The starting design was a 63-residue, three-helix minibinder, modelled against an NADH dehydrogenase sequence from Dictyostelia that may represent just one domain of the protein.

Target: MEPYSRAELIVSVDSIWSVCERTMYAFEKCKIDNGNDPQACLKYSVSVAGCTQKIMREITKTCKPELDKAVHCVEENNMRTLKCTKETEELFKCFKTNSFEKLVLLIIDLYKN

Starting design: MSEELKKALEQMAEFAKYMADAFPDIEKELKDKSPDDLSDSEKKALRLIKYFKELYENFKKNL

Folding the sequences together gives this model.
């Protein structure tokens, strides 16, 4: 099952990175430290995939109109988000307003406890 | 490994493969451009593709 289109994913990249950056860097560091041991970094692989899926779910739930506008724009522009700056900025602004702060606070809470 | 865990990892591997394959036209087009011709978002997209390719391989090795 492919829950998200290619266009939906490309326009959401800034939102994904804004929340999931730390777990992506943790995965990279784990690979540097542990080389070719595939089990050593499995937990970080799960974390990156899970974080990305959560962000896409939140965008689809809370910012569907902005998502659809950005998707329509990039589909008409060969997937170049550079040509759709207004639409992608409006999507990111919606995400930050409705979802980002809530997700960041939950993550901070998990790390404090 | 339990069947439940294996199923969950297979679903995550398929998601990672889908993410890694979601941008092949974009990756091909963007690799030939100078960094000045790419937006910050497009640079982030290329890095994301790289991470999901690596995730997919890591999930596969555990299955």
């Amino acid at each position: 099952m492919e829950p998200y289109s290619r266009a939906e994913l490309i326009v959401s990249v800034d939102s994904i990175w804004s929340v999931c950056e730390r777990t992506m860097y943790a995965f990279e560091k784990c690979k540097i430290d542990n080389g070719n041991d595939p089990q050593a970094c499995l937990k970080y692989s799960v974390s990156v995939a899970g974080c990305t899926q959560k962000i896409m779910r939140e965008i689809t739930k809370t910012c569907k109109p902005e998502l659809d506008k950005a998707v329509h724009c990039v589909e008409e522009n060969n997937m170049r988000t550079l040509k759709c700056t207004k639409e992608t900025e409006e999507l990111f602004k919606c995400f930050k307003t409705n979802s980002f702060e809530k997700l960041v606070l939950l993550i901070i809470d998990l790390y404090k406890n | 490994m339990s069947e439940e865990l294996k199923k969950a990892l297979e679903q995550m591997a398929e998601f990672a493969k889908y993410m890694a394959d979601a941008f092949p036209d974009i990756e091909k087009e963007l690799k030939d451009k100078s960094p000045d011709d790419l937006s910050d978002s497009e640079k982030k997209a290329l890095r994301l593709i790289k991470y999901f390719k690596e995730l997919y391989e890591n999930f596969k090795k555990n299955l």

The binder's third helix lay along the target from D14 and W17, past M24 and F27, to P38 and L42. Its first helix covered target L9, V46 and T52, while the second helix and the following loop reached the target loop around R80. All structures and binding outcomes here are computer predictions, not measurements.

## Variant 1: N58T

In this binder, N58T was predicted to leave binding about the same. Near the end of helix 3, the asparagine had rested against target F27 and hydrogen-bonded to S45 and the P38 backbone. The shorter threonine kept only a contact with S45, and binder E54 lost its salt bridge to target K31. The contacts did not explain why these losses cost so little. N58 stayed.

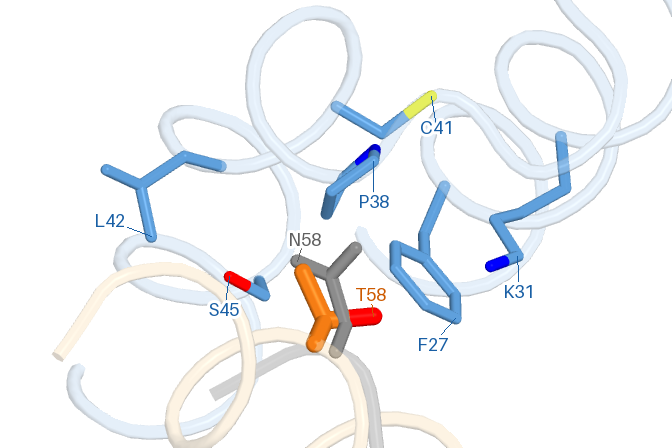
N58T near target F27, P38 and S45, with the old side chain in gray, the new one in orange and target residues in blue. These views use one predicted model apiece and draw its polar contacts as dashes; some don't hold up in repeat predictions, and the text doesn't count them.

## Variant 2: F15I

Binding-wise, the F15I variant was impaired in the model. The helix 1 phenylalanine had lain against target T52 and Q53. Isoleucine kept Q53 and touched target M1, leaving T52 to binder M19. A short, branched side chain probably covered this helical surface less well than a flat ring, and F15 was retained.

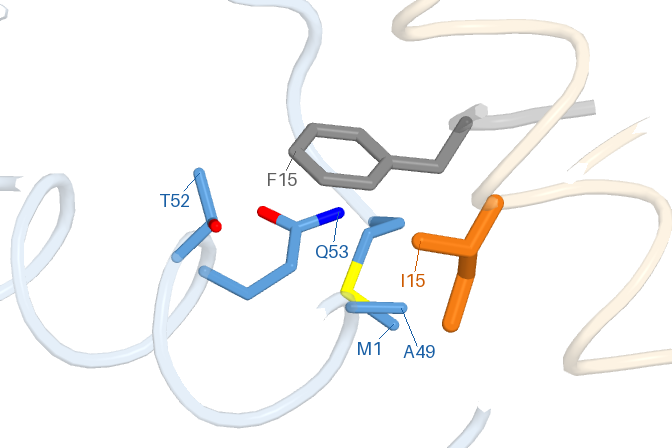
F15I beside target M1, T52 and Q53.

## Variant 3: M12F

M12F was computed to be roughly binding-neutral. In helix 1, the ring preserved methionine's contact with target V46 and extended to A49. However, binder L55 lost A49, and the bridge from binder E54 to target K31 went too. The extra bulk seemed merely to change which residue covered A49, and the edit was not kept.

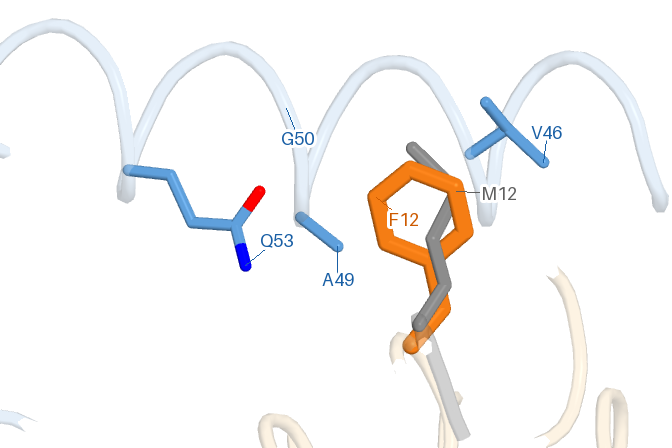
M12F beside target V46 and A49.

## Variant 4: N58F

Binding was modelled for N58F, which hurt it. Phenylalanine spread across target F27, P38, C41, L42 and S45, but could not make asparagine's hydrogen bonds. Since threonine had shed those bonds harmlessly, their loss was unlikely to be the whole story; the ring may have been too bulky for the site. N58 stayed.

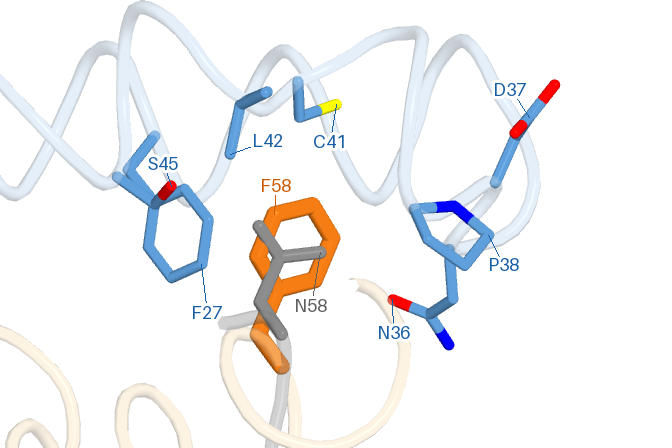
N58F among target F27, P38, C41, L42 and S45.

## Variant 5: D25E and L55V

Together, D25E and L55V boosted predicted binding. In helix 2, D25 had formed a salt bridge with target R6, which the longer glutamate only grazed. In helix 3, valine kept leucine's contacts with target F27, S45 and V48 but released A49. Binder M12 and F52 now reached A49, and F52 also met V48, though binder L9 lost target L42.

The smaller valine may have let its neighbours settle closer, but the credit could not be divided between the edits. Both were carried into the working design.

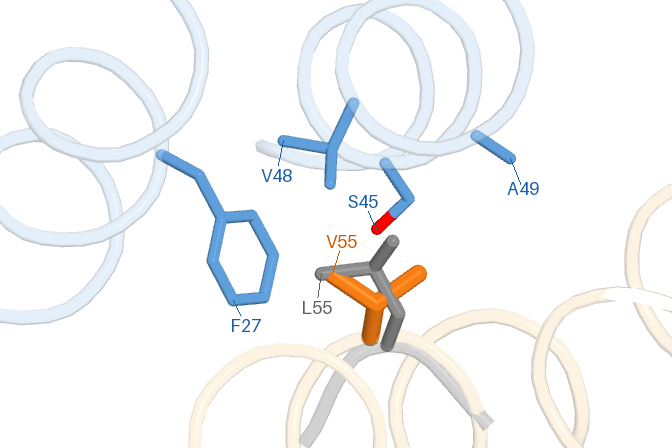
L55V facing target F27, S45, V48 and A49.

## Variant 6: V55Q

Binding-wise, the V55Q variant was predicted to be severely impaired. Glutamine touched the same target residues, F27, S45 and V48, and even added a hydrogen bond to S45. Meanwhile, binder M12 lost target A49 and binder N58 lost F27. Burying an amide in this largely nonpolar patch probably cost more than the new bond repaid, so V55 remained.

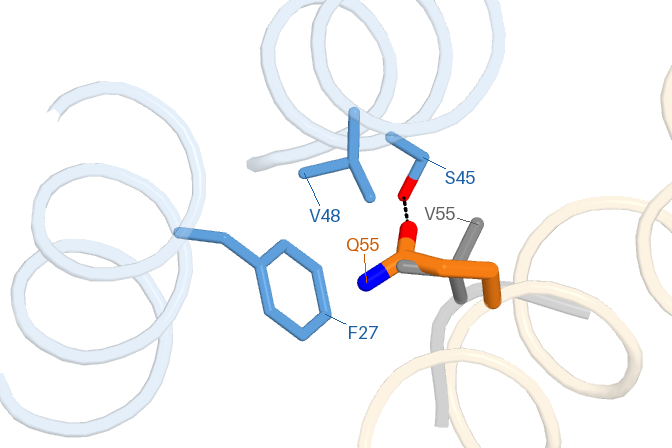
V55Q facing target F27, S45 and V48.

## Variant 7: D37E and R47K

The pair D37E and R47K was about neutral for computed binding. Loop residue 37 hydrogen-bonded to target R80 through its own backbone, which glutamate could do equally well. In helix 3, lysine lay against target W17 as arginine had. Both edits preserved charge and contacts, and neither was adopted.

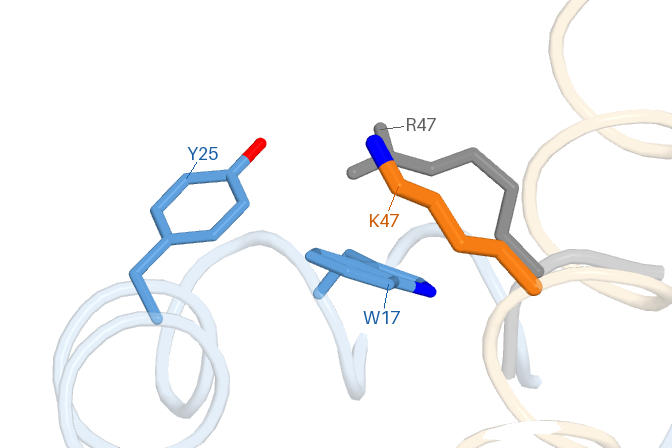
R47K beside target W17 and Y25.

## Variant 8: Y51K

When Y51K was evaluated, predicted binding fell sharply. In the middle of helix 3, the tyrosine had rested on target W17 and M24 and hydrogen-bonded to E28. The model could not place the lysine variant reliably, so its contacts were unknown. A flexible, charged chain was presumably a poor substitute for a ring on that hydrophobic surface, even with E28 nearby. Y51 stayed.

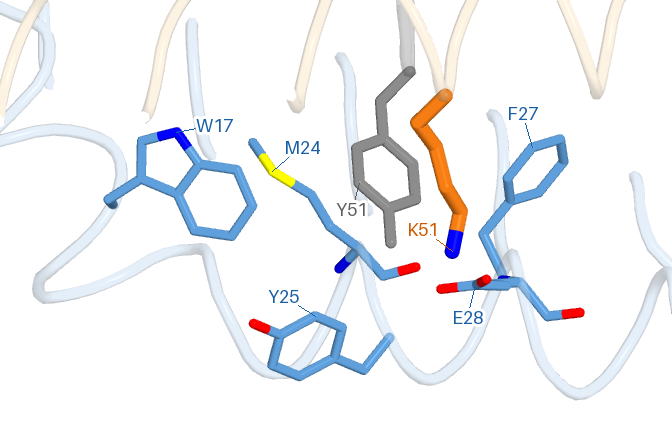
Y51K laid onto the working design's pose, near target W17, M24 and E28.

## Variant 9: E42K

In this binder, E42K did little to predicted binding. Early in helix 3, the glutamate had formed a salt bridge with target R80 and touched L82, whereas lysine found no lasting partner. Smaller contacts shifted elsewhere, with binder K44 gaining target V13 and binder I26 losing target I10. Tolerance of a charge reversal suggested that this bridge contributed little. The edit was not kept.

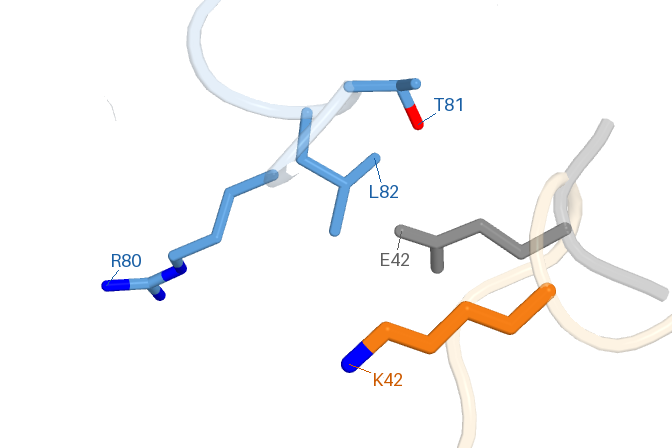
E42K near target R80, T81 and L82.

## Variant 10: S39I

Binding-wise, the S39I variant was essentially unchanged in the model. In the loop before helix 3, serine had touched target L82, and isoleucine added T81. Binder S41 switched its hydrogen bond from target D14 to T81. This edge of the interface apparently accommodated a hydrophobic side chain without rewarding it, and S39 remained.

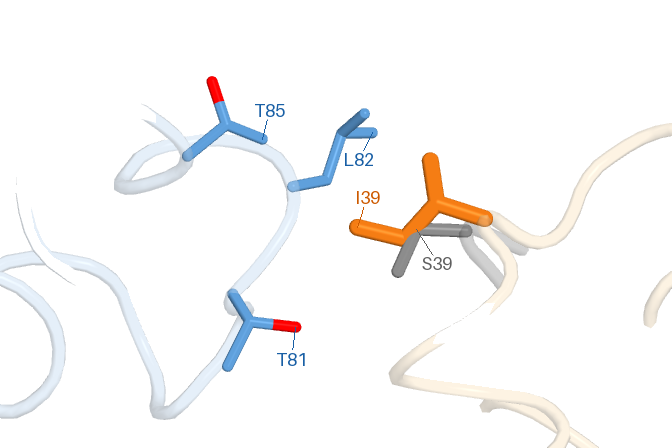
S39I beside target T81 and L82.

## Variant 11: F52S

F52S was a predicted loss for binding. From helix 3, the ring had covered target V48, A49 and T52. Serine held no consistent contact with the target, and binder F15 also lost A49. The small polar side chain probably left a gap where helices 1 and 3 jointly met the target. F52 was retained.

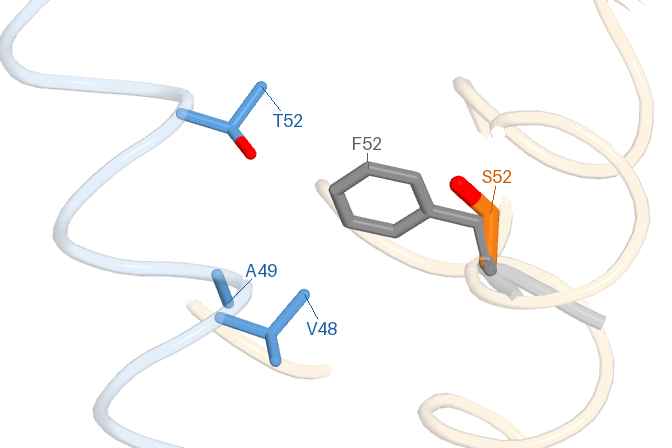
F52S opposite target V48, A49 and T52.

## Variant 12: Q11K

Binding was computed for Q11K, which helped it. Neither glutamine nor lysine at this helix 1 position made lasting contact with the target. Elsewhere, binder L9 regained target L42 and binder Y51 reached target Y25, but the L9 contact had also returned in variants that did no better. The contacts offered no clear explanation. K11 joined the working design.

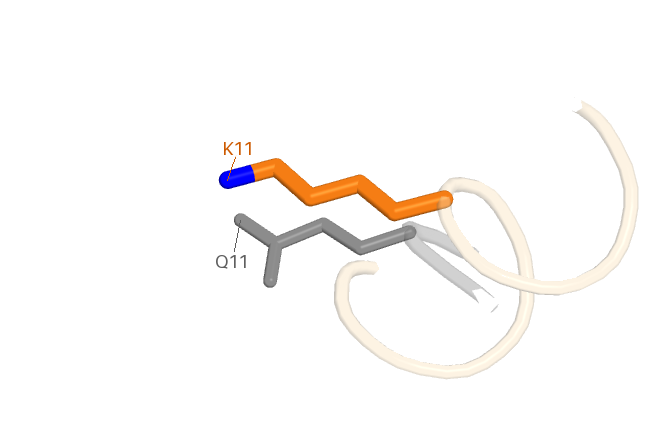
Q11K, with no target residue close enough to be drawn.

## Variant 13: I26K and L48M

In this binder, I26K with L48M reduced predicted binding. In helix 2, lysine gave up isoleucine's hydrophobic contact with target I10 and hydrogen-bonded to the target N78 backbone instead. In helix 3, methionine kept leucine's contacts with target I16 and M24 and added V13 and W17, while binder K44 lost its backbone hydrogen bond to W17. Uncovering I10 was a plausible cost, but neither edit was tested alone. Both were dropped.

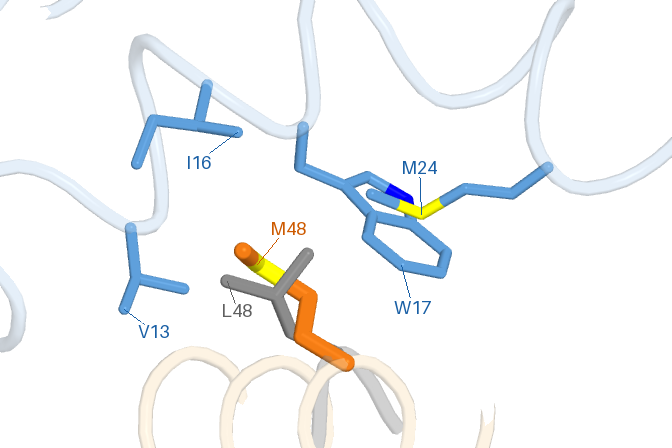
L48M among target V13, I16, W17 and M24.

## Variant 14: K44I

Binding-wise, the K44I variant was predicted to be improved. This helix 3 lysine had lain against target W17, with a backbone hydrogen bond to it and a salt bridge to D14. Isoleucine made neither bond, but fitted against target V13, D14 and W17. Binder L48 gained V13 and W17 as well, while binder F23 and A45 lost V13.

A compact hydrophobic cluster beside the tryptophan was apparently worth more than the ion pair, which would have had to compete with water. I44 was carried forward.

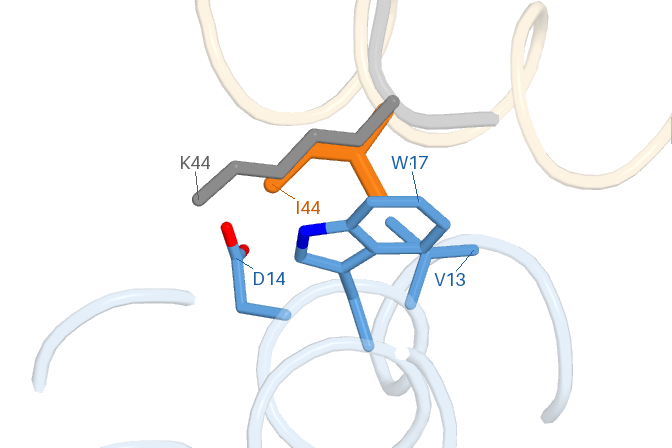
K44I beside target V13, D14 and W17.

## Variant 15: F23L

F23L was a large loss for modelled binding. From the loop after helix 1, phenylalanine had spanned target L9 and I10, whereas leucine reached only I10. Binder E25 also came away from target N78 and M79. Hydrophobicity alone seemed insufficient here; the ring's reach may have both covered L9 and steadied the start of helix 2. F23 stayed.

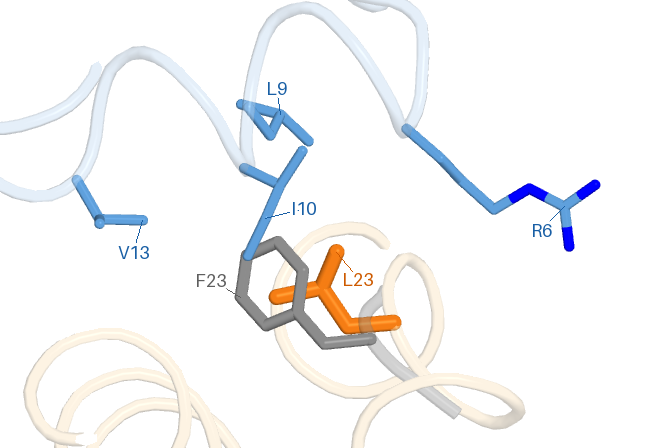
F23L near target L9 and I10.

## Variant 16: N58T

Binding was evaluated again for N58T, now in the updated working design, and the prediction was much worse. Threonine touched target F27 and S45, but lost the P38 contact and the hydrogen bonds to S45 and the P38 backbone.

The same bonds had been expendable in the starting design. The nearby change to V55 might have made this end of the helix more reliant on asparagine, although other positions had changed too and the contacts did not settle it. N58 was retained.

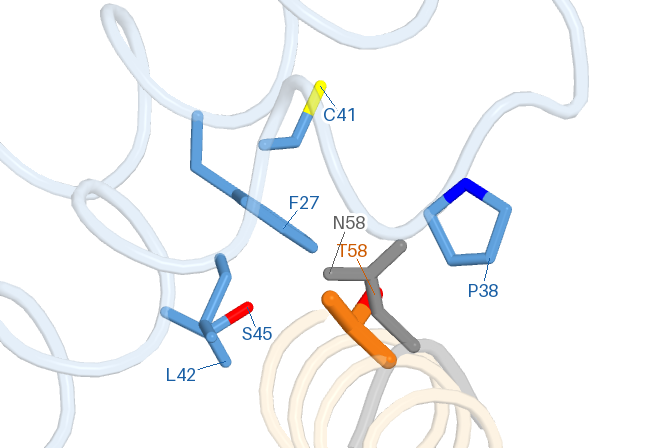
N58T near target F27, P38 and S45.

## Variant 17: Y51F

In this binder, Y51F hardly altered predicted binding. Removing the hydroxyl removed the hydrogen bond to target E28, but the ring still touched W17, M24 and E28 and also met Y25. Set against the lysine result, this suggested that the ring mattered much more than its hydrogen bond. The working design kept tyrosine.

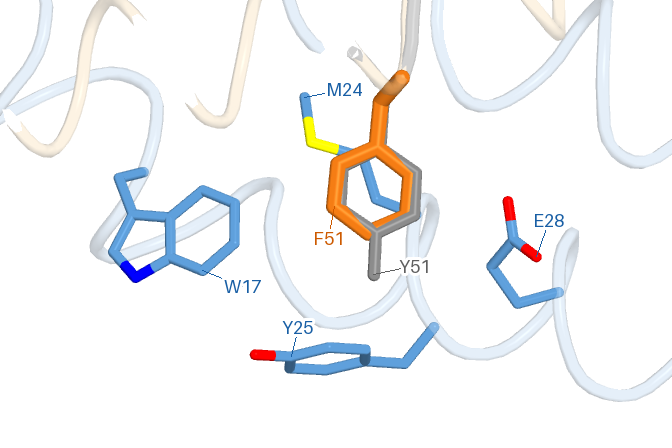
Y51F among target W17, M24, Y25 and E28.

## Variant 18: F52R and V55L

Binding-wise, the variant with F52R and V55L was greatly impaired in the model. F52 had covered target M24, V48 and T52, and V55 had met F27, S45 and V48. No trustworthy arrangement of the new complex emerged. Arginine's charge in a hydrophobic site was the likelier cause, since the starting design had accommodated L55, but the edits were not separated. Neither was kept.

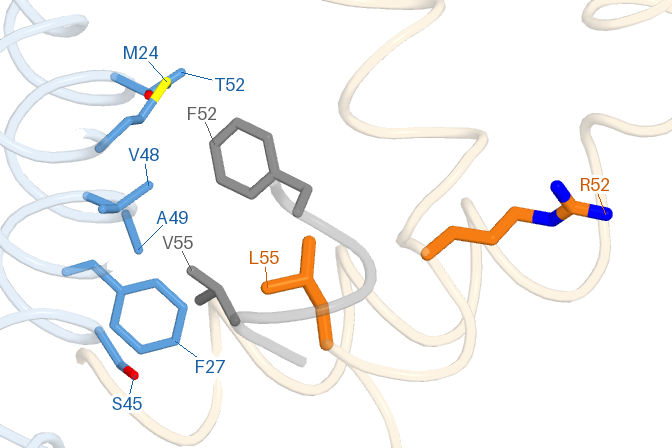
F52R and V55L laid onto the working design's pose, near target M24, F27, S45, V48 and T52.

## The resulting design

The best design was variant 14, carrying Q11K, D25E, K44I and L55V. Its predicted binding was far better than at the start, and its interface was modelled with confidence.

Final design: MSEELKKALEKMAEFAKYMADAFPEIEKELKDKSPDDLSDSEKIALRLIKYFKEVYENFKKNL

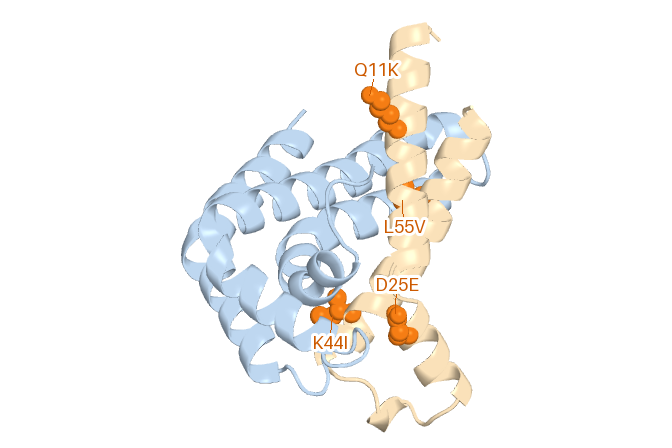
The whole final complex, with the target in pale blue, the binder in pale orange and side chains that differ from the start as orange spheres.

## What this target wants

The predictions favored a hydrophobic face along binder helix 3: isoleucine at 44 against target V13 and W17, an aromatic ring at 51 over W17 and M24, and phenylalanine at 52 over V48 and T52. Position 55 was best served by a nonpolar residue facing target F27, with valine arriving alongside D25E. Binder F15 and F23 extended the coverage to target Q53, L9 and I10, and both outperformed smaller aliphatic replacements. Asparagine was the safest choice at 58, where it bonded to target S45 and the P38 backbone.

The edits tried at binder positions 12, 37, 39, 42 and 47 mattered little, and lysine at 11 helped for unclear reasons. The predictions argued against shrinking the rings, putting bulk at 58, or placing strongly polar or charged side chains at 51, 52 and 55. An added hydrogen bond did not rescue a poorly suited side chain, and an edit tolerated in one design was not necessarily safe in a later one.